# Designing a minibinder for a sea anemone TPRKB-like protein

The target is EKC/KEOPS complex subunit TPRKB-like isoform X1, from Actiniaria.

Target sequence: MAEQEEISVYQLENSTEHCVALSLFVDITNSPEIRKLVMEGRIEATFLKPSMIADPFQVVLAAHKALHLSKLQKTKTKTLHSEIIFNLSPTNNITDSFKKFGLSENDTTLLLAVITTGDGVEKMRAISQHVKGRQVPISNLKTLADQQAIKKVYKIQDCELKVSSLTESVICRMATKDVL

Starting binder: MSSVEERLVERAKRRAKRIKESKDKKDYGRLKKEIKAELIFIYQLLEGERDEVADELEELEEIIKEIGKRN

Co-folded model of the target and the binder:
């Protein structure tokens, strides 16, 4: 069997200019090192807890919003990639957003996201060199997601899940935090 | 409209239809308010492109208006 790199690439605009690439890792052994590189600004990518992501579309929408706001110079955080973390959150508390959704020092799983104008696969491979772990298919998010934690953080009630999927409710909470 | 925006509108329309058609009327006020807010967000993402998606957005608006009305 050929080497099983699994990199998912999504177009973010009508043009082919920007995309977001996603890759999922398990058995990570160097999360403290990764966090240090990110905090020092040495890696331009978003490092997320897979447990908080049930559907890749959460990240794709957060990235799309981040790019949209960046072009308008209306982002709330310092970088395009930190803005993805903020946009995933149902609240406007930047520090809490990074705590709830960003990679922590003790995490052993990682969802990596990068927005780029070039070859998304090539960019992801370069950034992935910093990750000491095993790359797995993005479809494994369904088994890594913590549905109860997601419901708690997004304040999703069981009664609304009679008419919405979990991911539909999450997307709605992400979309409406600045509107309501 | 980008594929992200198309998927967002499609998801919103399906959810709005299920809310409208649900026999369980509990929480309709909150759900209607939330999906109206989601529509506003969609308009913000579509700045300058509204004419290209007018029919789909009008359909979503009509579904939202009907939430909580007599079946």
């Amino acid at each position: 069997m050929a080497e099983q790199e699994e990199i998912s690439v999504y177009q973010l605009e009508n043009s082919t200019e920007h995309c977001v690439a996603l890759s999922l890792f398990v058995d990570i052994t160097n999360s403290p090192e990764i966090r240090k590189l990110v905090m020092e600004g040495r890696i331009e990518a978003t490092f997320l807890k897979p447990s908080m992501i049930a559907d890749p579309f959460q990240v794709v929408l957060a990235a799309h919003k981040a790019l949209h706001l960046s072009k308008l110079q209306k982002t709330k955080t310092k970088t395009l990639h930190s803005e993805i973390i903020f946009n995933l959150s149902p609240t406007n508390n930047i520090t809490d957003s990074f705590k709830k959704f960003g990679l922590s020092e003790n995490d052993t799983t990682l969802l990596l996201a990068v927005i780029t104008t070039g070859d998304g696969v090539e960019k992801m491979r370069a950034i992935s060199q910093h990750v000491k772990g095993r790359q797995v298919p993005i479809s494994n998010l369904k088994t890594l997601a913590d549905q109860q934690a997601i419901k708690k953080v997004y304040k999703i009630q069981d009664c609304e899940l009679k008419v919405s999927s979990l991911t539909e409710s999450v997307i709605c909470r992400m979309a409406t935090k600045d509107v309501l | 409209m980008s594929s992200v925006e198309e998927r967002l509108v499609e998801r919103a329309k399906r959810r709005a239809k299920r809310i409208k058609e649900s026999k369980d009327k509990k929480d309709y006020g909150r759900l209607k308010k939330e999906i109206k807010a989601e529509l506003i967000f969609i308009y913000q993402l579509l700045e300058g492109e509204r004419d290209e998606v007018a029919d789909e957005l009008e359909e979503l608006e009509e579904i939202i208006k009907e939430i909580g009305k007599r079946n």

Every structure here is predicted, and every gain or loss in binding is a computer model's assessment of that structure, not a measurement.

## Along the binder's first two helices

The first candidate combines R11L, R18I, I19T and L45N, and ranks far below the starting design. In the binder's first helix, R11 forms a salt bridge with the target's D55, and R18 forms one with its E168. Leucine and isoleucine can make neither. The other changes put polar groups where I19 rests on the target's V163 and L45 on its H64 and H68. The model cannot place this binder reliably, so the start remains the running best.

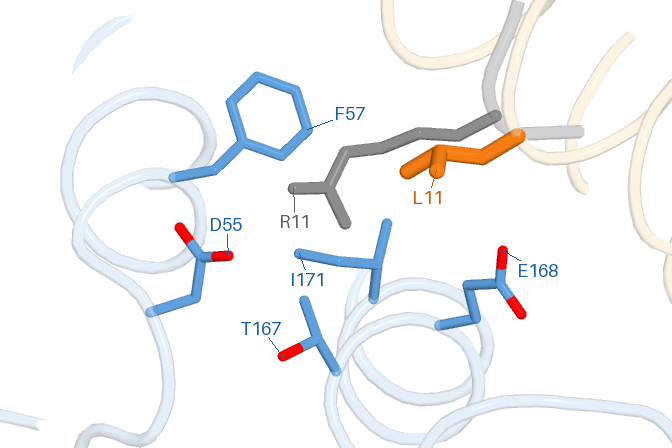
R11L near the target's D55, F57 and E168, with the old side chain gray, the new one orange and target residues blue. Dashes in these pictures mark polar contacts in a single prediction; the text counts only contacts that most of the models share.

R15H, F41M, Q44Y and E47D together are predicted to be very damaging. The binder's R15 pairs with the target's E160 and hydrogen-bonds to its S164, a job that probably needs more reach and charge than histidine offers. On the second helix, methionine replaces the F41 ring that lies against the target's L61, K65 and A175. No convincing complex emerges.

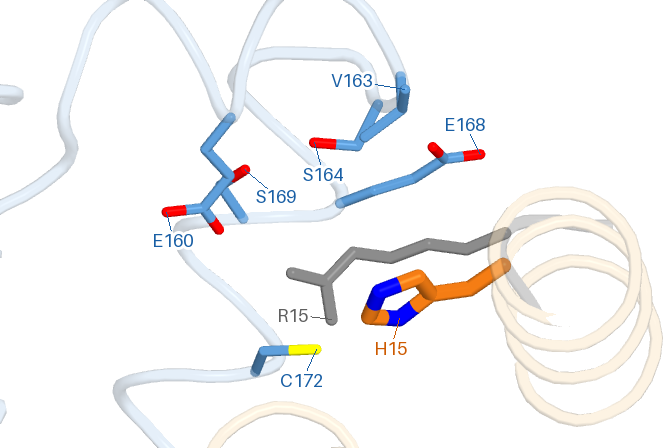
R15H among the target's E160, S164, E168 and C172.

With R30I and E38R, the modelled interaction gets much weaker. The binder gives up R30's salt bridge to the target's E160, and a long cation replaces the glutamate touching the target's C172. Either could be responsible, as the binder's placement is too uncertain to show new contacts.

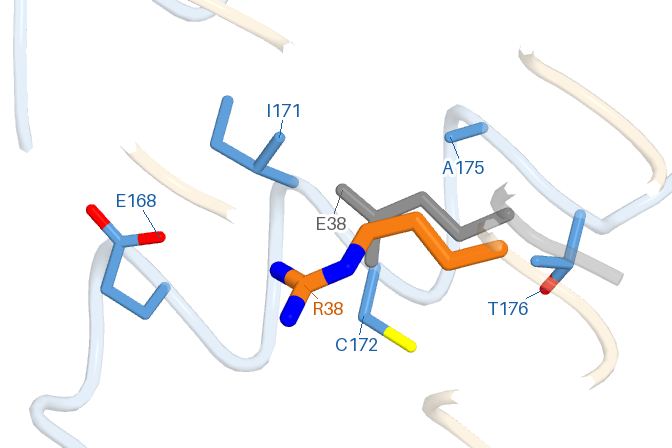
E38R beside the target's I171, C172 and A175.

Next come R18E and E38Y, which are predicted to stabilize the complex. The binder's Y38 keeps the contact with the target's C172 and extends it to A175, a fairly nonpolar patch that plausibly suits a ring better than a carboxylate. R18 loses its hold on the target's V163 and E168, while E18 hydrogen-bonds to S164 instead. The target's E168 now pairs with the binder's R11 and R14. The credit cannot be divided between the changes, and both enter the new running best.

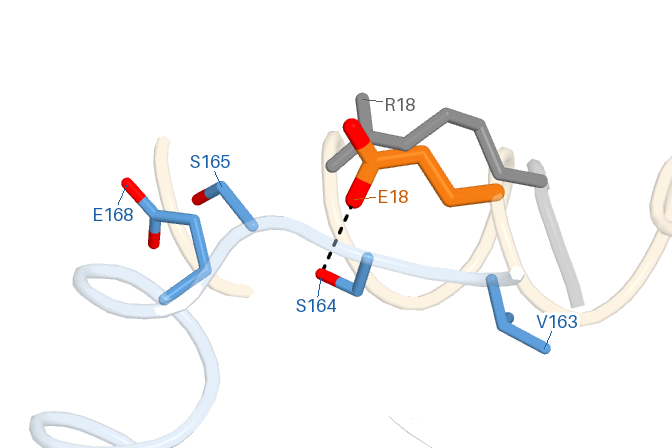
R18E near the target's V163, S164 and E168.

## The second helix and the binder's loops

A candidate carrying E5D, E34M, F41M and L45F is much less likely to bind, by the model, than the running best. Aspartate may be too short for E5's hydrogen bond to the target's H64, and methionine cannot keep E34's salt bridge to its R173. The binder's hydrophobic contacts at 41 and 45 are reshaped too. With no trustworthy structure, the cause stays open.

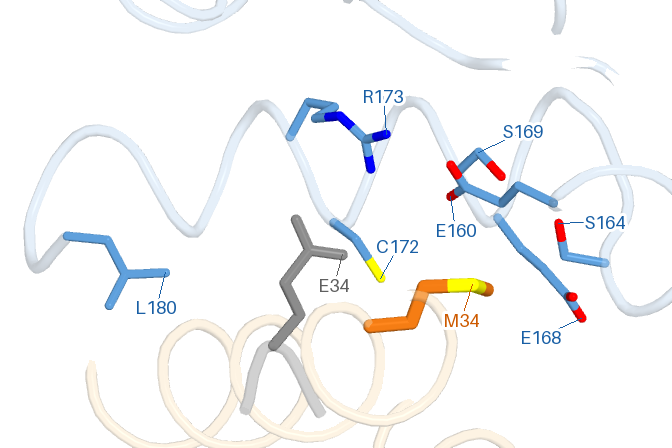
E34M near the target's E160, C172 and R173.

D27L, E34Q, Y38F and I40D rank lower as a set. The binder's L27 still touches the target's C159, and F38 keeps the tyrosine's contacts while adding the target's I171. The visible losses lie elsewhere: Q34 gives up the salt bridge to the target's R173, and D40 only grazes its V179, where isoleucine sat snugly. A charge facing valine is a plausible liability, though it is not tested alone.

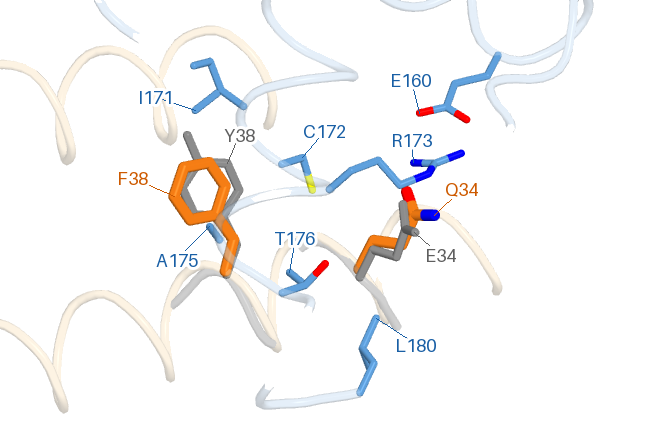
Y38F and E34Q with the target's I171, C172, R173 and A175.

The pair M1V and G48E is predicted to destabilize the complex severely. Neither binder position holds a lasting contact with the target, before or after, so local contacts do not explain this. Farther away, the binder's D27 and L31 lose touch with the target's C159 and E160. Glycine allows backbone turns that other residues resist, so replacing it might strain the loop.

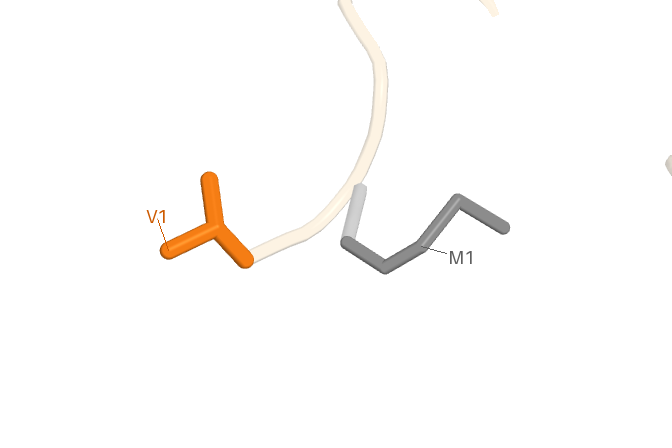
M1V, with the old binder laid onto the new pose and no target residue close enough to draw.

Combining E5D, E18D, K26R and F41D sends the design far down the ranking, with no dependable binding geometry. The first two changes shorten binder side chains that hydrogen-bond to the target's H64 and S164. F41D looks the harshest, swapping a large ring for a small charged group beside the target's L61 and A175. Burying a carboxylate there would probably be costly.

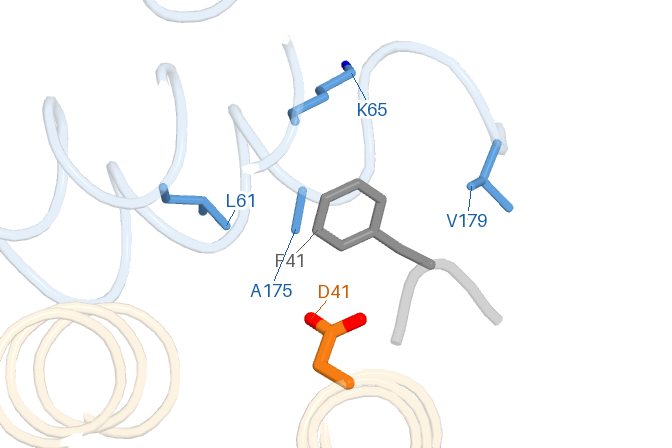
F41D near the target's L61, K65 and A175, with the variant laid onto the earlier design's pose.

## The target's acidic residues and histidines

R15L with E47S is predicted to be highly damaging. In the running best, the binder's R15 bridges to the target's E160 and hydrogen-bonds to both S164 and S169, none of which a leucine side chain can do. The binder's E47, which leans on the target's H68, also shrinks. The model finds no clear way to dock the result.

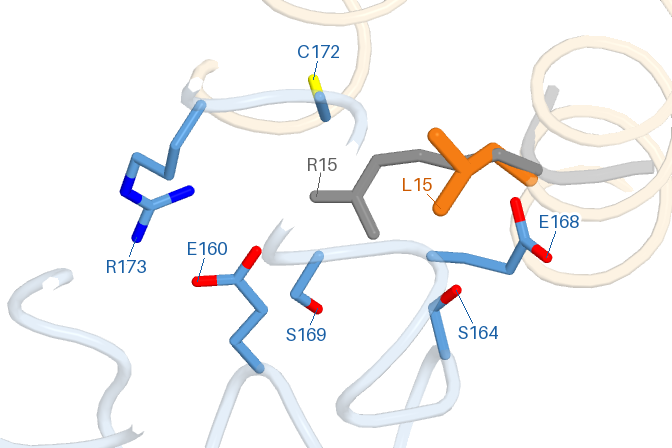
R15L near the target's E160, S164 and S169, with the variant laid onto the earlier design's pose.

The modelled interaction also weakens sharply with R11M, D27F, K33I and E49Q. The binder's M11 still lies against the target's F57 and E168 and reaches I171, but the salt bridges from this position to D55 and E168 are gone. The binder's R7 takes over the pairing with D55, while its E18 lets go of the target's S164. F27 and I33 keep their predecessors' packing partners. This suggests that extra nonpolar contact is a poor substitute for the lost polar bonds.

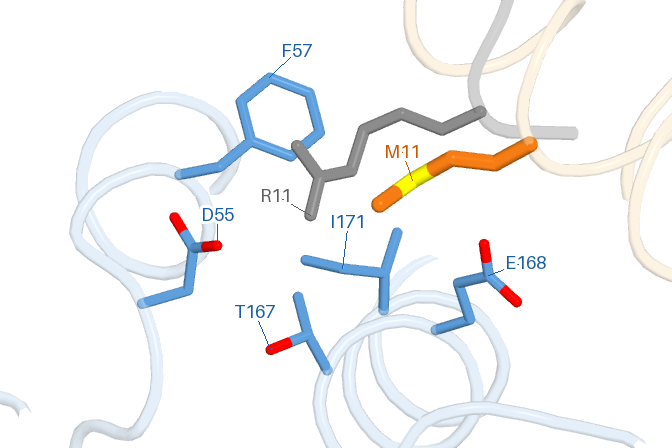
R11M among the target's D55, F57, E168 and I171.

E5Y and R30M make binding far less likely, by the model, and the binder shifts on the target. Y5 still hydrogen-bonds to the target's H64, but M30 sits against its V163 and S164, without the salt bridge to E160. The binder's V4 and L8 also lose packing on the target's L12, F57 and L61. Both candidates that replace R30 fare badly, hinting that its charge helps position the binder.

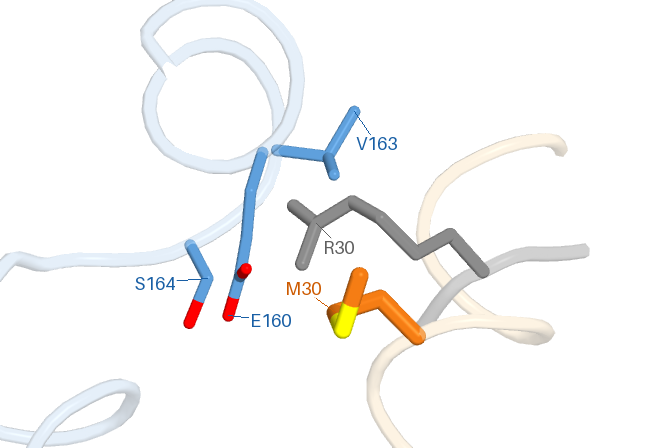
R30M near the target's E160, V163 and S164, with the old binder laid onto the new pose.

A candidate with L45N and E52D ranks much lower, and its position on the target is unresolved. The binder's E52 only brushes the target's N14, whereas L45 is nestled against its H64 and H68. That makes L45N the likelier culprit: histidine rings offer flat faces that a leucine can cover better than a small amide.

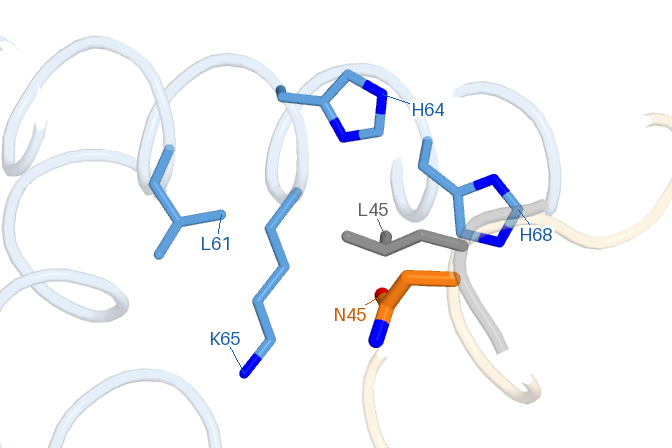
L45N beside the target's H64 and H68.

R15L, S22N, A37V and E47H are together predicted to be strongly destabilizing. The binder again loses R15's polar network. Valine also adds bulk where A37 fits against the target's T176, V179 and L180, and the residues touching the target's V163 and H68 are replaced. Crowding is possible, but the prediction is too uncertain to show it.

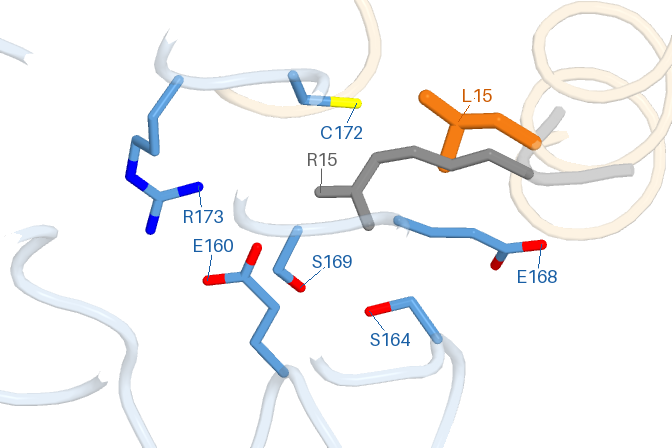
R15L near the target's E160, S169 and C172.

## The N-terminus and the face toward the target's C172

The combination M1V, V9I, E34Q and I35Q is predicted to be advantageous. The binder's V1 makes a backbone hydrogen bond to the target's N14, I9 stays clear of the target, and Q35 just skims its C172. Q34 settles against that cysteine, giving up the salt bridge to the target's R173 but also removing a negative charge near its E160. The binder's R15 regains packing on the target's S164.

M1V and E34Q both appeared in lower-ranked candidates, so their effect may depend on context, or their earlier companions may have caused those losses. All four changes carry forward into the running best.

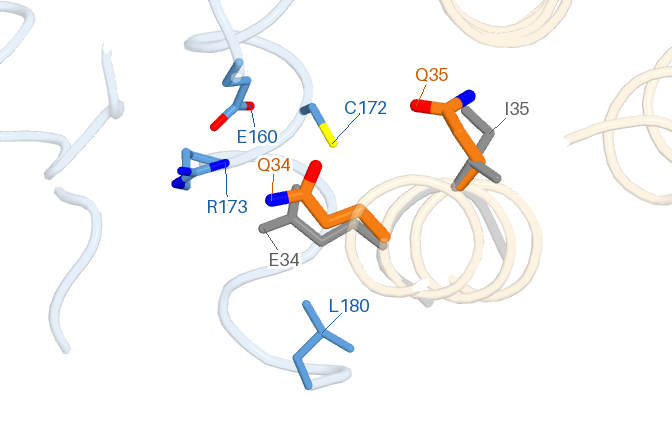
E34Q and I35Q near the target's E160, C172 and R173.

With E5S, L8R, R15N and Q44S, the modelled interaction becomes far weaker, and no credible arrangement is found. L8R puts a charge where the binder's leucine meets the target's F57 and L61. Asparagine at 15 cannot form the salt bridge to the target's E160, and serine at 5 may fall short of its H64.

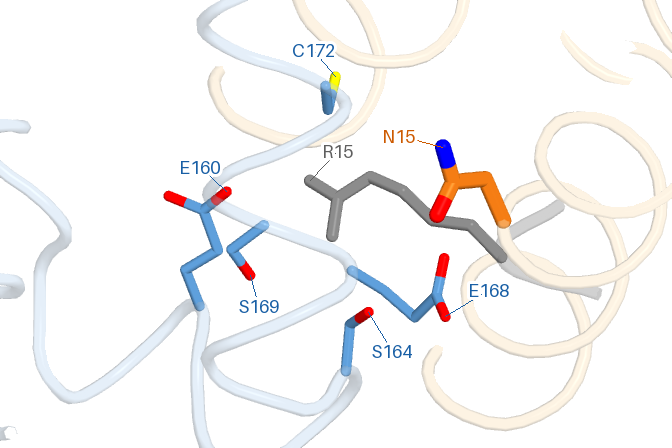
R15N near the target's E160, S164 and S169, with the variant laid onto the earlier design's pose.

## The interface as a whole

The best design overall carries M1V, V9I, R18E, E34Q, I35Q and E38Y. It ranks far above the start, and its interface is predicted with confidence.

Final binder: VSSVEERLIERAKRRAKEIKESKDKKDYGRLKKQQKAYLIFIYQLLEGERDEVADELEELEEIIKEIGKRN

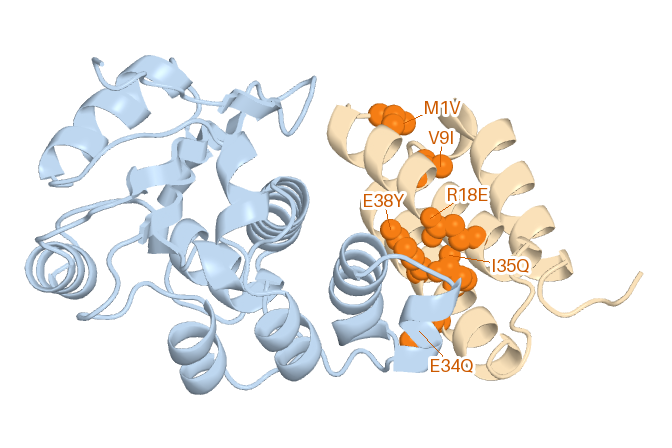
The final complex, with the target pale blue, the binder pale orange and side chains that differ from the start as orange spheres.

Since every candidate bundles changes, the preferences of single positions are inferences. The predictions favor arginines at binder positions 11, 15 and 30, facing the target's acidic D55, E168 and E160, with R15 also bonding to its S164 and S169. They favor nonpolar packing too: the binder's V4 and L8 on the target's F57, F41 on its L61 and A175, L45 on its H64 and H68, and a small A37 with I40 on its V179.

Near the target's C172, the favored design has an aromatic ring at binder position 38 and a neutral glutamine at 34, while glutamates at 5 and 18 hydrogen-bond to the target's H64 and S164. The predictions argue against stripping the charge from those three arginines, placing polar or charged residues at binder positions 8, 40, 41 or 45, and, more tentatively, replacing the loop glycine at 48.